Q: What is the target?

A: It is uL22, a protein of the large ribosomal subunit, from the Microgenomates group.

Q: And the site?

A: It is a mostly helical surface with neighbouring loops, where nonpolar and aromatic side chains lie among lysines and arginines.

Q: Here is the target sequence: MLIKAEQKFIRMSSTKLRFVANSIRKMDPERAIAYLEYLPKRAAMPLVKTIKQALANARNNLKLTDNLVIRELSVGEGPRYKRGMAASKGQYHPIVKKTAHIRVILETVEQKKGGKRWDKKLTQSVSEQA

The starting design is this 81-residue minibinder: SNEEEEQFYEMIRYFGIDDPKDIKRLRKALKELKKRAKELSIKEMKKEFTRIIKKVDPEIDDDDISMMFVVFLFMIELENQ

Here is the predicted structure of the unmutated complex.
């Protein structure tokens, strides 16, 4: 059973996001969310939202349980924005802003990985950020 | 572990830390931080990670450091499994 979610037009380069995506593909989706909270908000919010959307679809609509793994976490290049930055030094410098798209595919499996105590501390210690 | 570590340093080079002397210094400092991981909270680890990165390259953007830190956490997580 495959569960999909997408987020488009993330304001971050696809190459930078791909490093993170490649790193978390091997993790349980819920454990991945705890680590993603330490990203810059521009990347963290859409990644976490997309994974949570897929989890919610699995649990609410399909009645699936904790036996979900990330089958795909792909990053595509989105459109670029060209902005003329005002000449703050008397020079005109065009700025190119890159965007990315992400797609999450979850899959049901019979095996479940054991949890770590460290994962629980990550979730608890993030409750209050300065 | 070896595969995840090499992927981490590939990312480090992409973010602009590519001088072999700097990489060697970074490997040593992050190996020491990794040994302390069980004693530190994640917030404390991020603070130390940020200090280590900025010591090597003080001009790196904080957002990029946060991205590197998340990949560093993942590397540690896999070693504990």
């Amino acid at each position: 059973m495959l569960i999909k979610a997408e987020q488009k037009f993330i304001r971050m380069s696809s190459t930078k996001l791909r490093f993170v995506a490649n790193s978390i593909r091997k993790m349980d989706p819920e454990r991945a969310i705890a680590y993603l909270e330490y990203l810059p908000k521009r990347a963290a919010m859409p990644l976490v939202k997309t994974i949570k959307q897929a989890l919610a679809n699995a649990r609410n609509n399909l009645k699936l349980t904790d036996n979900l793994v990330i089958r795909e976490l792909s990053v595509g290049e989105g459109p670029r924005y060209k902005r003329g930055m005002a000449a703050s030094k008397g020079q005109y410098h065009p700025i190119v802003k890159k965007t990315a798209h992400i797609r999450v595919i979850l899959e049901t499996v019979e095996q479940k990985k054991g949890g770590k105590r460290w994962d629980k501390k990550l979730t608890q210690s993030v409750s209050e950020q300065a | 572990s070896n595969e995840e570590e090499e992927q981490f340093y590939e990312m480090i080079r992409y973010f602009g830390i590519d001088d072999p002397k700097d990489i060697k210094r970074l490997r040593k400092a992050l190996k020491e931080l990794k040994k302390r991981a069980k004693e530190l909270s994640i917030k404390e680890m991020k603070k130390e990670f940020t200090r280590i990165i900025k010591k090597v390259d003080p001009e790196i953007d904080d957002d990029d450091i946060s991205m590197m830190f998340v990949v560093f956490l993942f590397m540690i997580e896999l070693e504990n499994q």

How do they meet?

A: All structures and changes in binding here are computed, and none is confirmed by measurement. The binder's fourth helix lies across the target's K16, V20, M27, Y35 and P40. Its first helix covers target F19, and its third reaches target Y38. Each candidate is compared with the incumbent, the best design so far.

Q: What happens with D64→W/S66→L, both in the binder's fourth helix?

A: The candidate scores far below the starting design. D64 forms a salt bridge with target K16, and S66 rests against target L39 and P40. With the larger, nonpolar pair, the binder cannot be placed reliably. Lost charge pairing or crowding could be responsible.

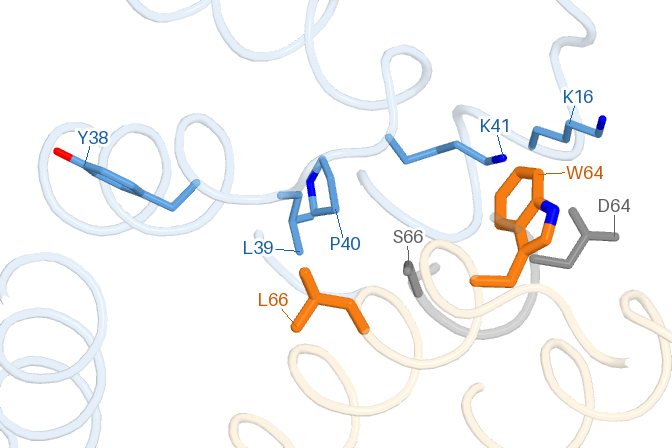
D64→W/S66→L near target K16, L39 and P40, with old side chains gray, new ones orange and target residues blue. Dashes in these pictures mark polar contacts in a single prediction; the description keeps to bonds found in a majority of the models.

Q: And S66→V alone?

A: It is expected to hurt. Valine does not keep serine's contacts with target L39 and P40, and binder M67 also loses P40. Branching close to the backbone may be awkward in this helix.

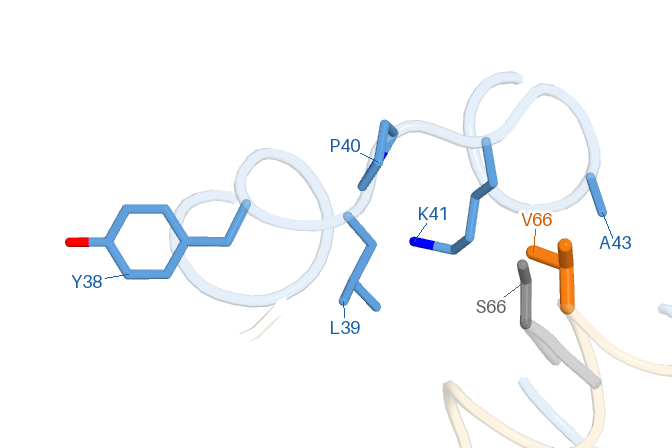
S66→V beside target Y38, L39 and P40.

Q: What about I42→L, in the third helix?

A: This scores above the starting design and becomes the incumbent. Isoleucine touches target Y38 and L122; leucine keeps both and adds Y35 and W118. Binder K46 also gains target Y38, and binder E77 packs against target R31. Moving the branch outward probably fits the aromatic rings better in this pose.

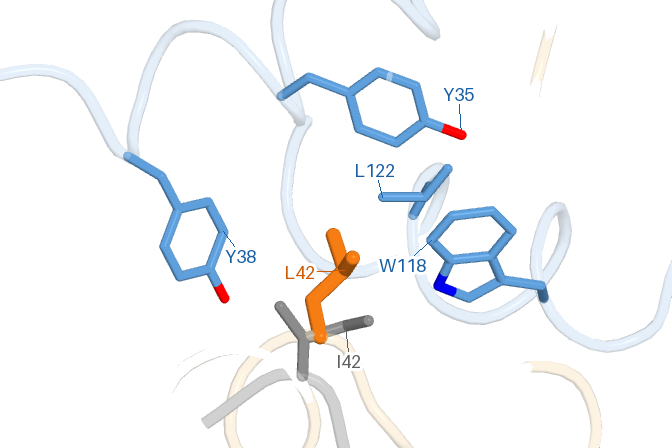
I42→L among target Y35, Y38, W118 and L122.

Q: How does M11→Q fare in the first helix?

A: It is expected to hurt greatly. Methionine lies against target F19, whereas the glutamine candidate has no dependable pose. An amide of similar length is probably a poor substitute for a nonpolar chain against that ring.

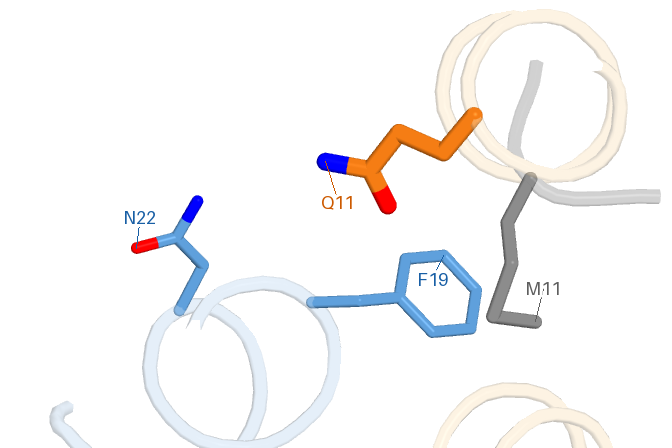
M11→Q near target F19 and N22.

Q: And Q7→I, one turn earlier?

A: That scores far below the incumbent, and the binder's placement becomes uncertain. Q7 has no consistent target contact to lose, so the contacts leave this unexplained.

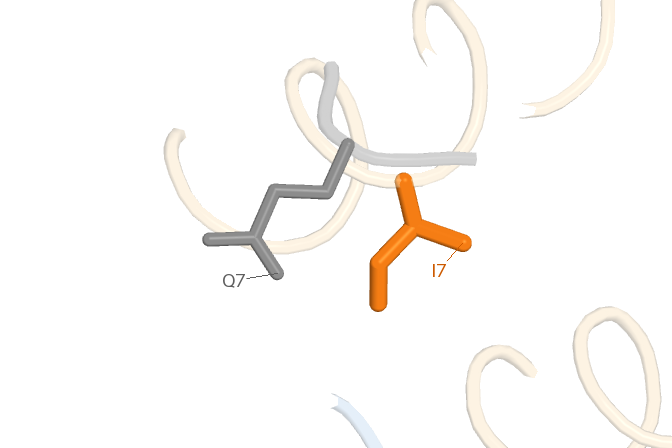
Q7→I with the variant laid onto the earlier pose, and no target residue close enough to be drawn.

Q: What does E77→Q do, late in the fourth helix?

A: The replacement is expected to hurt a great deal. On the target, glutamate packs against M27, R31 and Y35, forms a salt bridge with R31 and hydrogen-bonds to Y35. Glutamine keeps the hydrogen bond but otherwise engages target W118 and D119. The pose shifts, and despite some new contacts, binder L42, K46 and F74 each lose one. The negative charge appears to anchor this end of the helix.

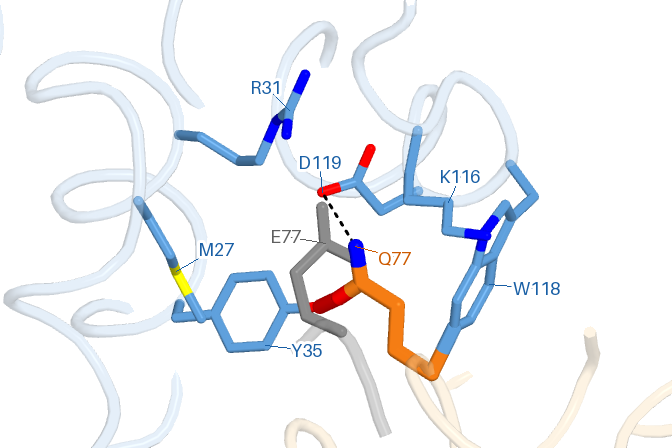
E77→Q with target R31, Y35, W118 and D119.

Q: What about E10→Y, in the first helix?

A: It scores about level with the incumbent and is not kept. Glutamate only grazes target F19, while tyrosine packs against it, but the added contact brings no predicted gain.

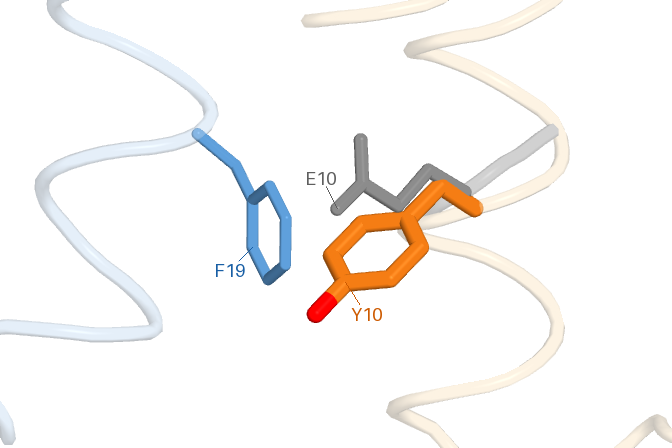
E10→Y beside target F19.

Q: How do Y14→L/E77→D do together?

A: They score below the incumbent. Leucine keeps tyrosine's contact with target F19 but loses T15. The shorter aspartate still pairs with target R31, without the hydrogen bond to Y35. Binder K46 and I76 also lose target Y38 and W118, respectively. Reduced reach at either position could explain the decline.

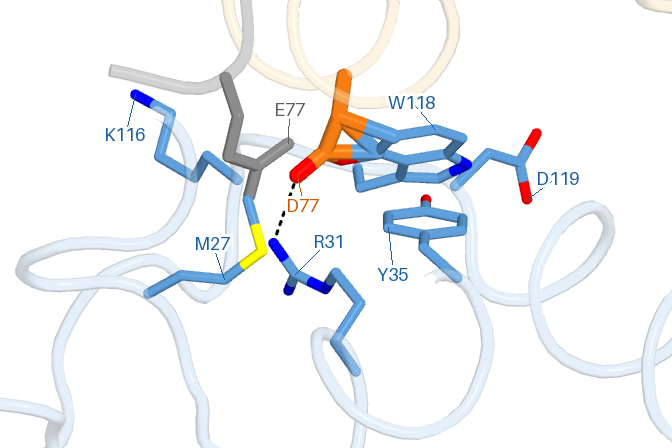
E77→D near target M27, R31 and Y35.

Q: And F15→M/F74→V, in the first and fourth helices?

A: The pair is expected to help, and both replacements enter the incumbent. M15 packs against target K16, as phenylalanine does. F74 touches target S23, I24, M27, A32, Y35 and L36, of which valine keeps only S23 and M27.

The pose shifts: binder M67 gains target V20, V71 gains target S23, and E4 pairs with target K26, while K46 and I76 lose their contacts. Smaller side chains may let the helices settle better, though neither replacement can be credited alone.

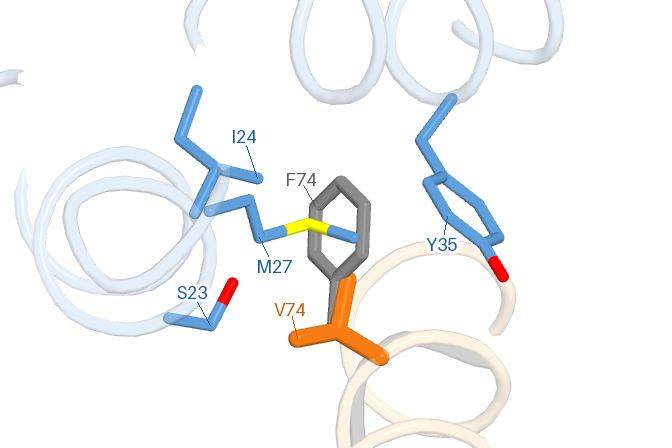
F74→V near target S23, I24, M27 and Y35, with the old binder laid onto the new pose.

Q: What happens with Q7→I/L42→I?

A: The candidate scores far below the new incumbent. There, Q7 skims target F19 and L42 touches target Y38; with both replaced, no reliable pose emerges. Q7→I is the likelier cause, given its earlier result alone.

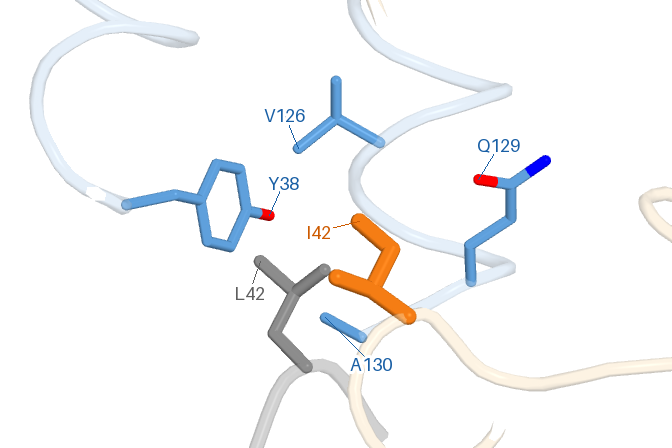
L42→I with target Y38, V126, Q129 and A130.

Q: And E4→R/D63→E?

A: This is expected to hurt. Arginine turns the salt bridge with target K26 into a meeting of positive charges. E63 keeps aspartate's bridge to target R42 but trades contact with P40 for A43. Binder M67, E77 and L78 each lose a contact too. Repulsion and the longer acid are both plausible causes.

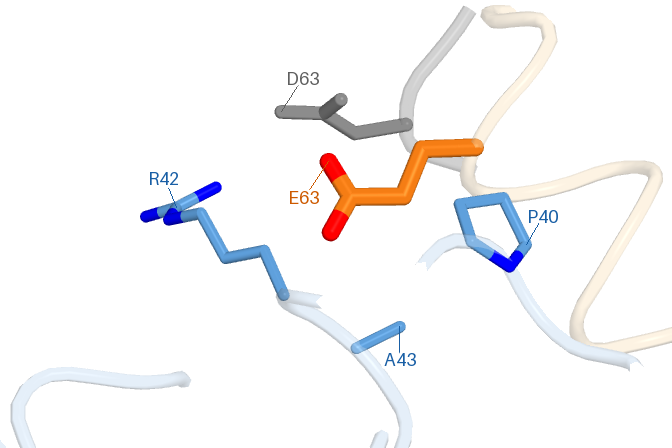
D63→E beside target P40, R42 and A43.

Q: What about Y14→K/L78→A?

A: Together they score well below the incumbent, a large drop. Lysine keeps target F19 but loses T15, and brings positive charge to an already basic surface. Alanine gives up leucine's contact with target K26. Binder K46 gains a hydrogen bond to the backbone of target Y38, but binder E77 stops packing against M27 and Y35. Either replacement could contribute.

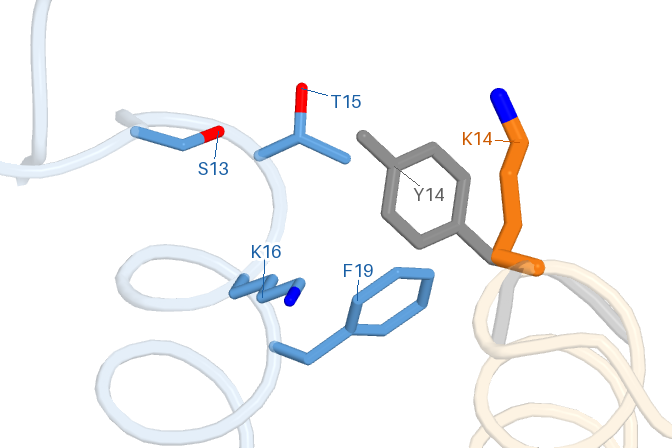
Y14→K near target T15, K16 and F19.

Q: How does S66→T/E77→N compare?

A: It is expected to hurt severely. Threonine packs against target L39 and P40, which serine now only brushes. Asparagine keeps just the hydrogen bond to target Y35, and binder L78 loses target K26. The missing salt bridge to target R31 is the likely problem, as with glutamine, although threonine may share the cost.

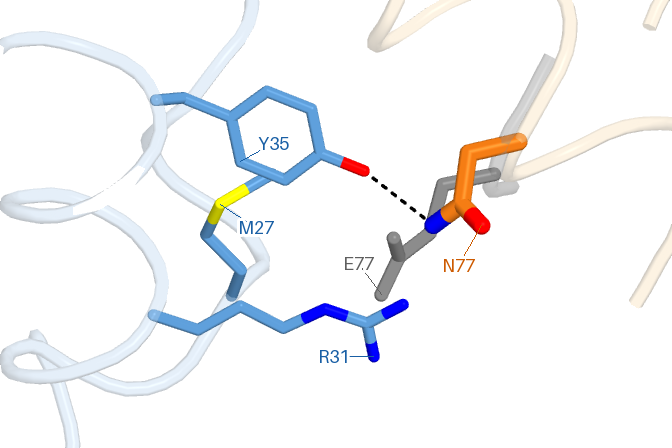
E77→N with target M27, R31 and Y35.

Q: And Q7→I/L42→I/M45→I?

A: This scores far below the incumbent. Binder M45, in the third helix, has no regular target contact, while Q7 and L42 meet target F19 and Y38 as before. The candidate cannot be placed with confidence, like the others carrying I7, so it says little about position 45.

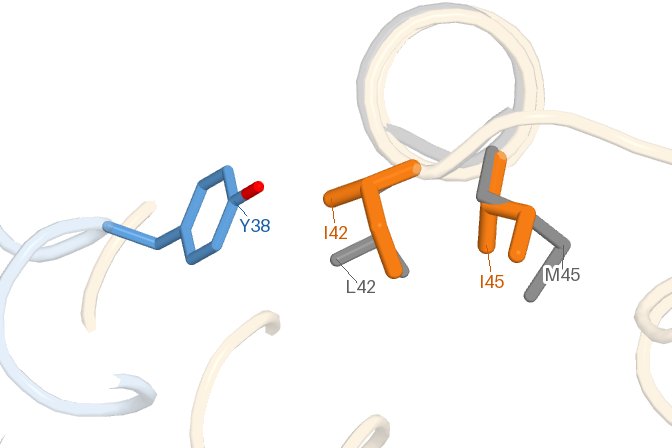
L42→I/M45→I near target Y38, with the variant laid onto the earlier pose.

Q: What does Y14→E do?

A: It is expected to hurt. Glutamate touches target T15 and F19 just as tyrosine does, so the contacts alone do not explain it. A broad aromatic ring may cover them better, which would also fit the leucine and lysine candidates.

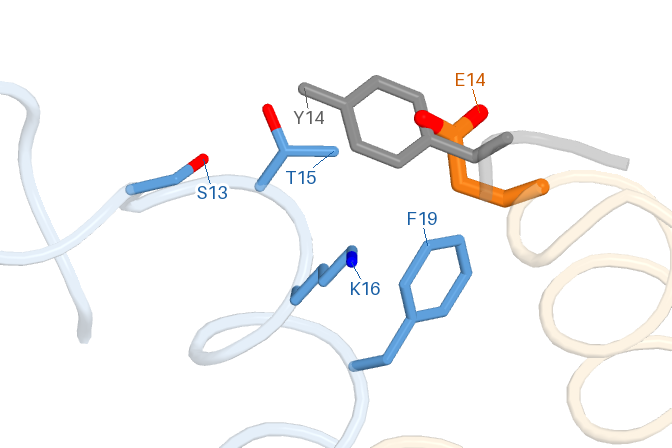
Y14→E beside target T15, K16 and F19.

Q: And L42→I by itself?

A: It scores about the same as the incumbent, which stays. Both side chains touch only target Y38. Leucine's earlier advantage seems to have depended on the previous pose, and this result points to Q7→I as the main cost in their pairing.

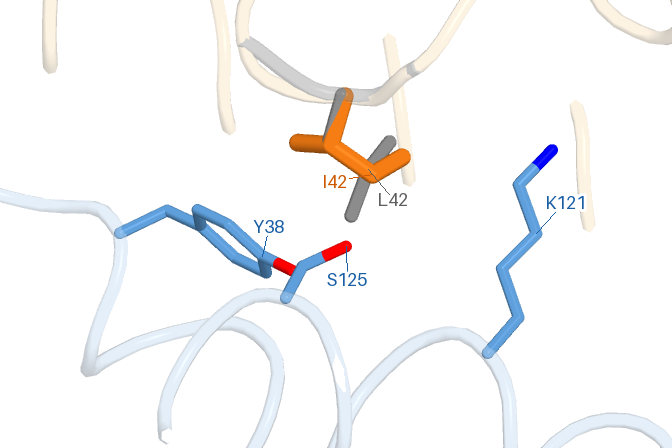
L42→I near target Y38, K121 and S125, with the old binder laid onto the new pose.

Q: What about E4→L/L42→I/S66→K?

A: The candidate scores above the incumbent and takes its place. L4 gives up the salt bridge to target K26 and finds no lasting partner, I42 keeps target Y38, and K66 packs against target P40, which serine only grazes. Binder Y14 gains target K16, L78 moves from target K26 to M27, and M67 loses target V20.

Since L42→I alone is neutral, the gain probably involves position 4, position 66 or both. Lysine's long, unbranched chain may suit the proline surface.

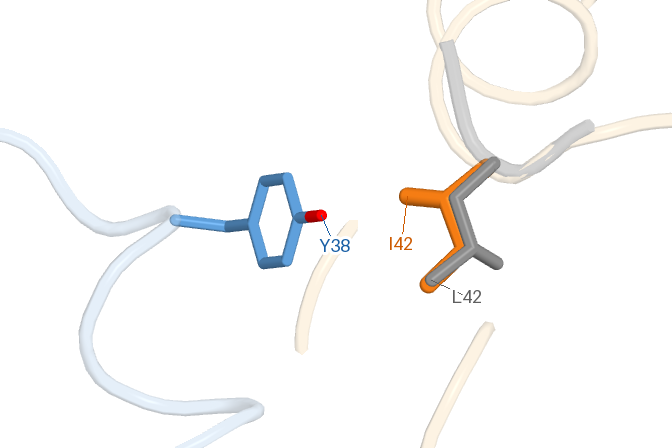
L42→I beside target Y38.

Q: And D63→Q?

A: The replacement is expected to hurt, so D63 stays. Glutamine keeps the contact with target P40 but cannot form aspartate's salt bridge with target R42, which probably accounts for the decline.

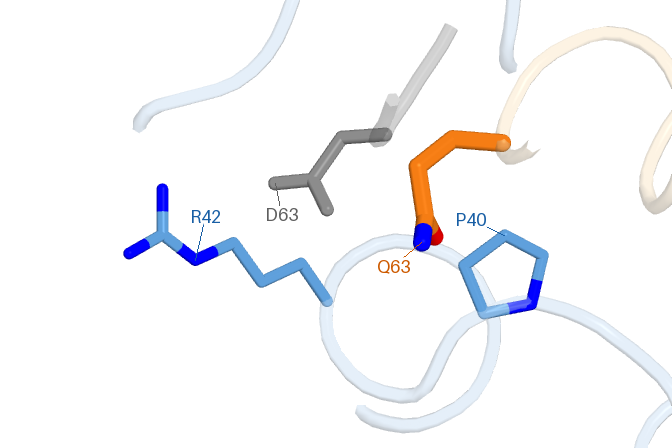
D63→Q near target P40 and R42.

Q: Which design is best overall?

A: It carries E4→L/F15→M/S66→K/F74→V, with position 42 back to isoleucine. It scores far above the starting design, and its predicted interface is confident.

Its sequence is: SNELEEQFYEMIRYMGIDDPKDIKRLRKALKELKKRAKELSIKEMKKEFTRIIKKVDPEIDDDDIKMMFVVFLVMIELENQ

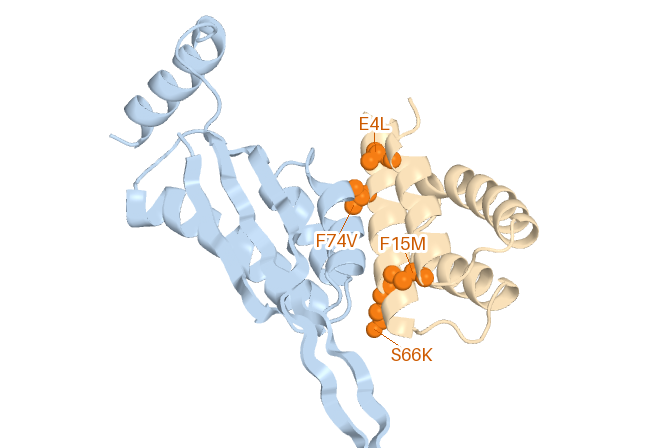
The whole final complex, with the target pale blue, the binder pale orange and side chains that differ from the start as orange spheres.

Q: What does this target want from a binder?

A: The predictions favor a nonpolar fourth-helix face with acids at its ends. Binder M67, V70, V71, L73, V74 and L78 cover the target from M12 and V20 across to M27, Y35 and L39. At one end, glutamate 77 reaches both target R31 and Y35. At the other, aspartate 63 pairs with target R42 and aspartate 64 with target K16, though 64 is never varied alone.

In the binder's first helix, they favor methionine 11 and tyrosine 14 against target F19, with glutamine kept at 7. Either leucine or isoleucine at 42 serves against target Y38 in the later pose. M15 with V74, and L4 with K66, are supported only in combination.

They disfavor neutral amides at binder positions 63 and 77, glutamine at 11, isoleucine at 7, valine at 66 and loss of the ring at 14. Extra contacts alone do not ensure stronger predicted binding.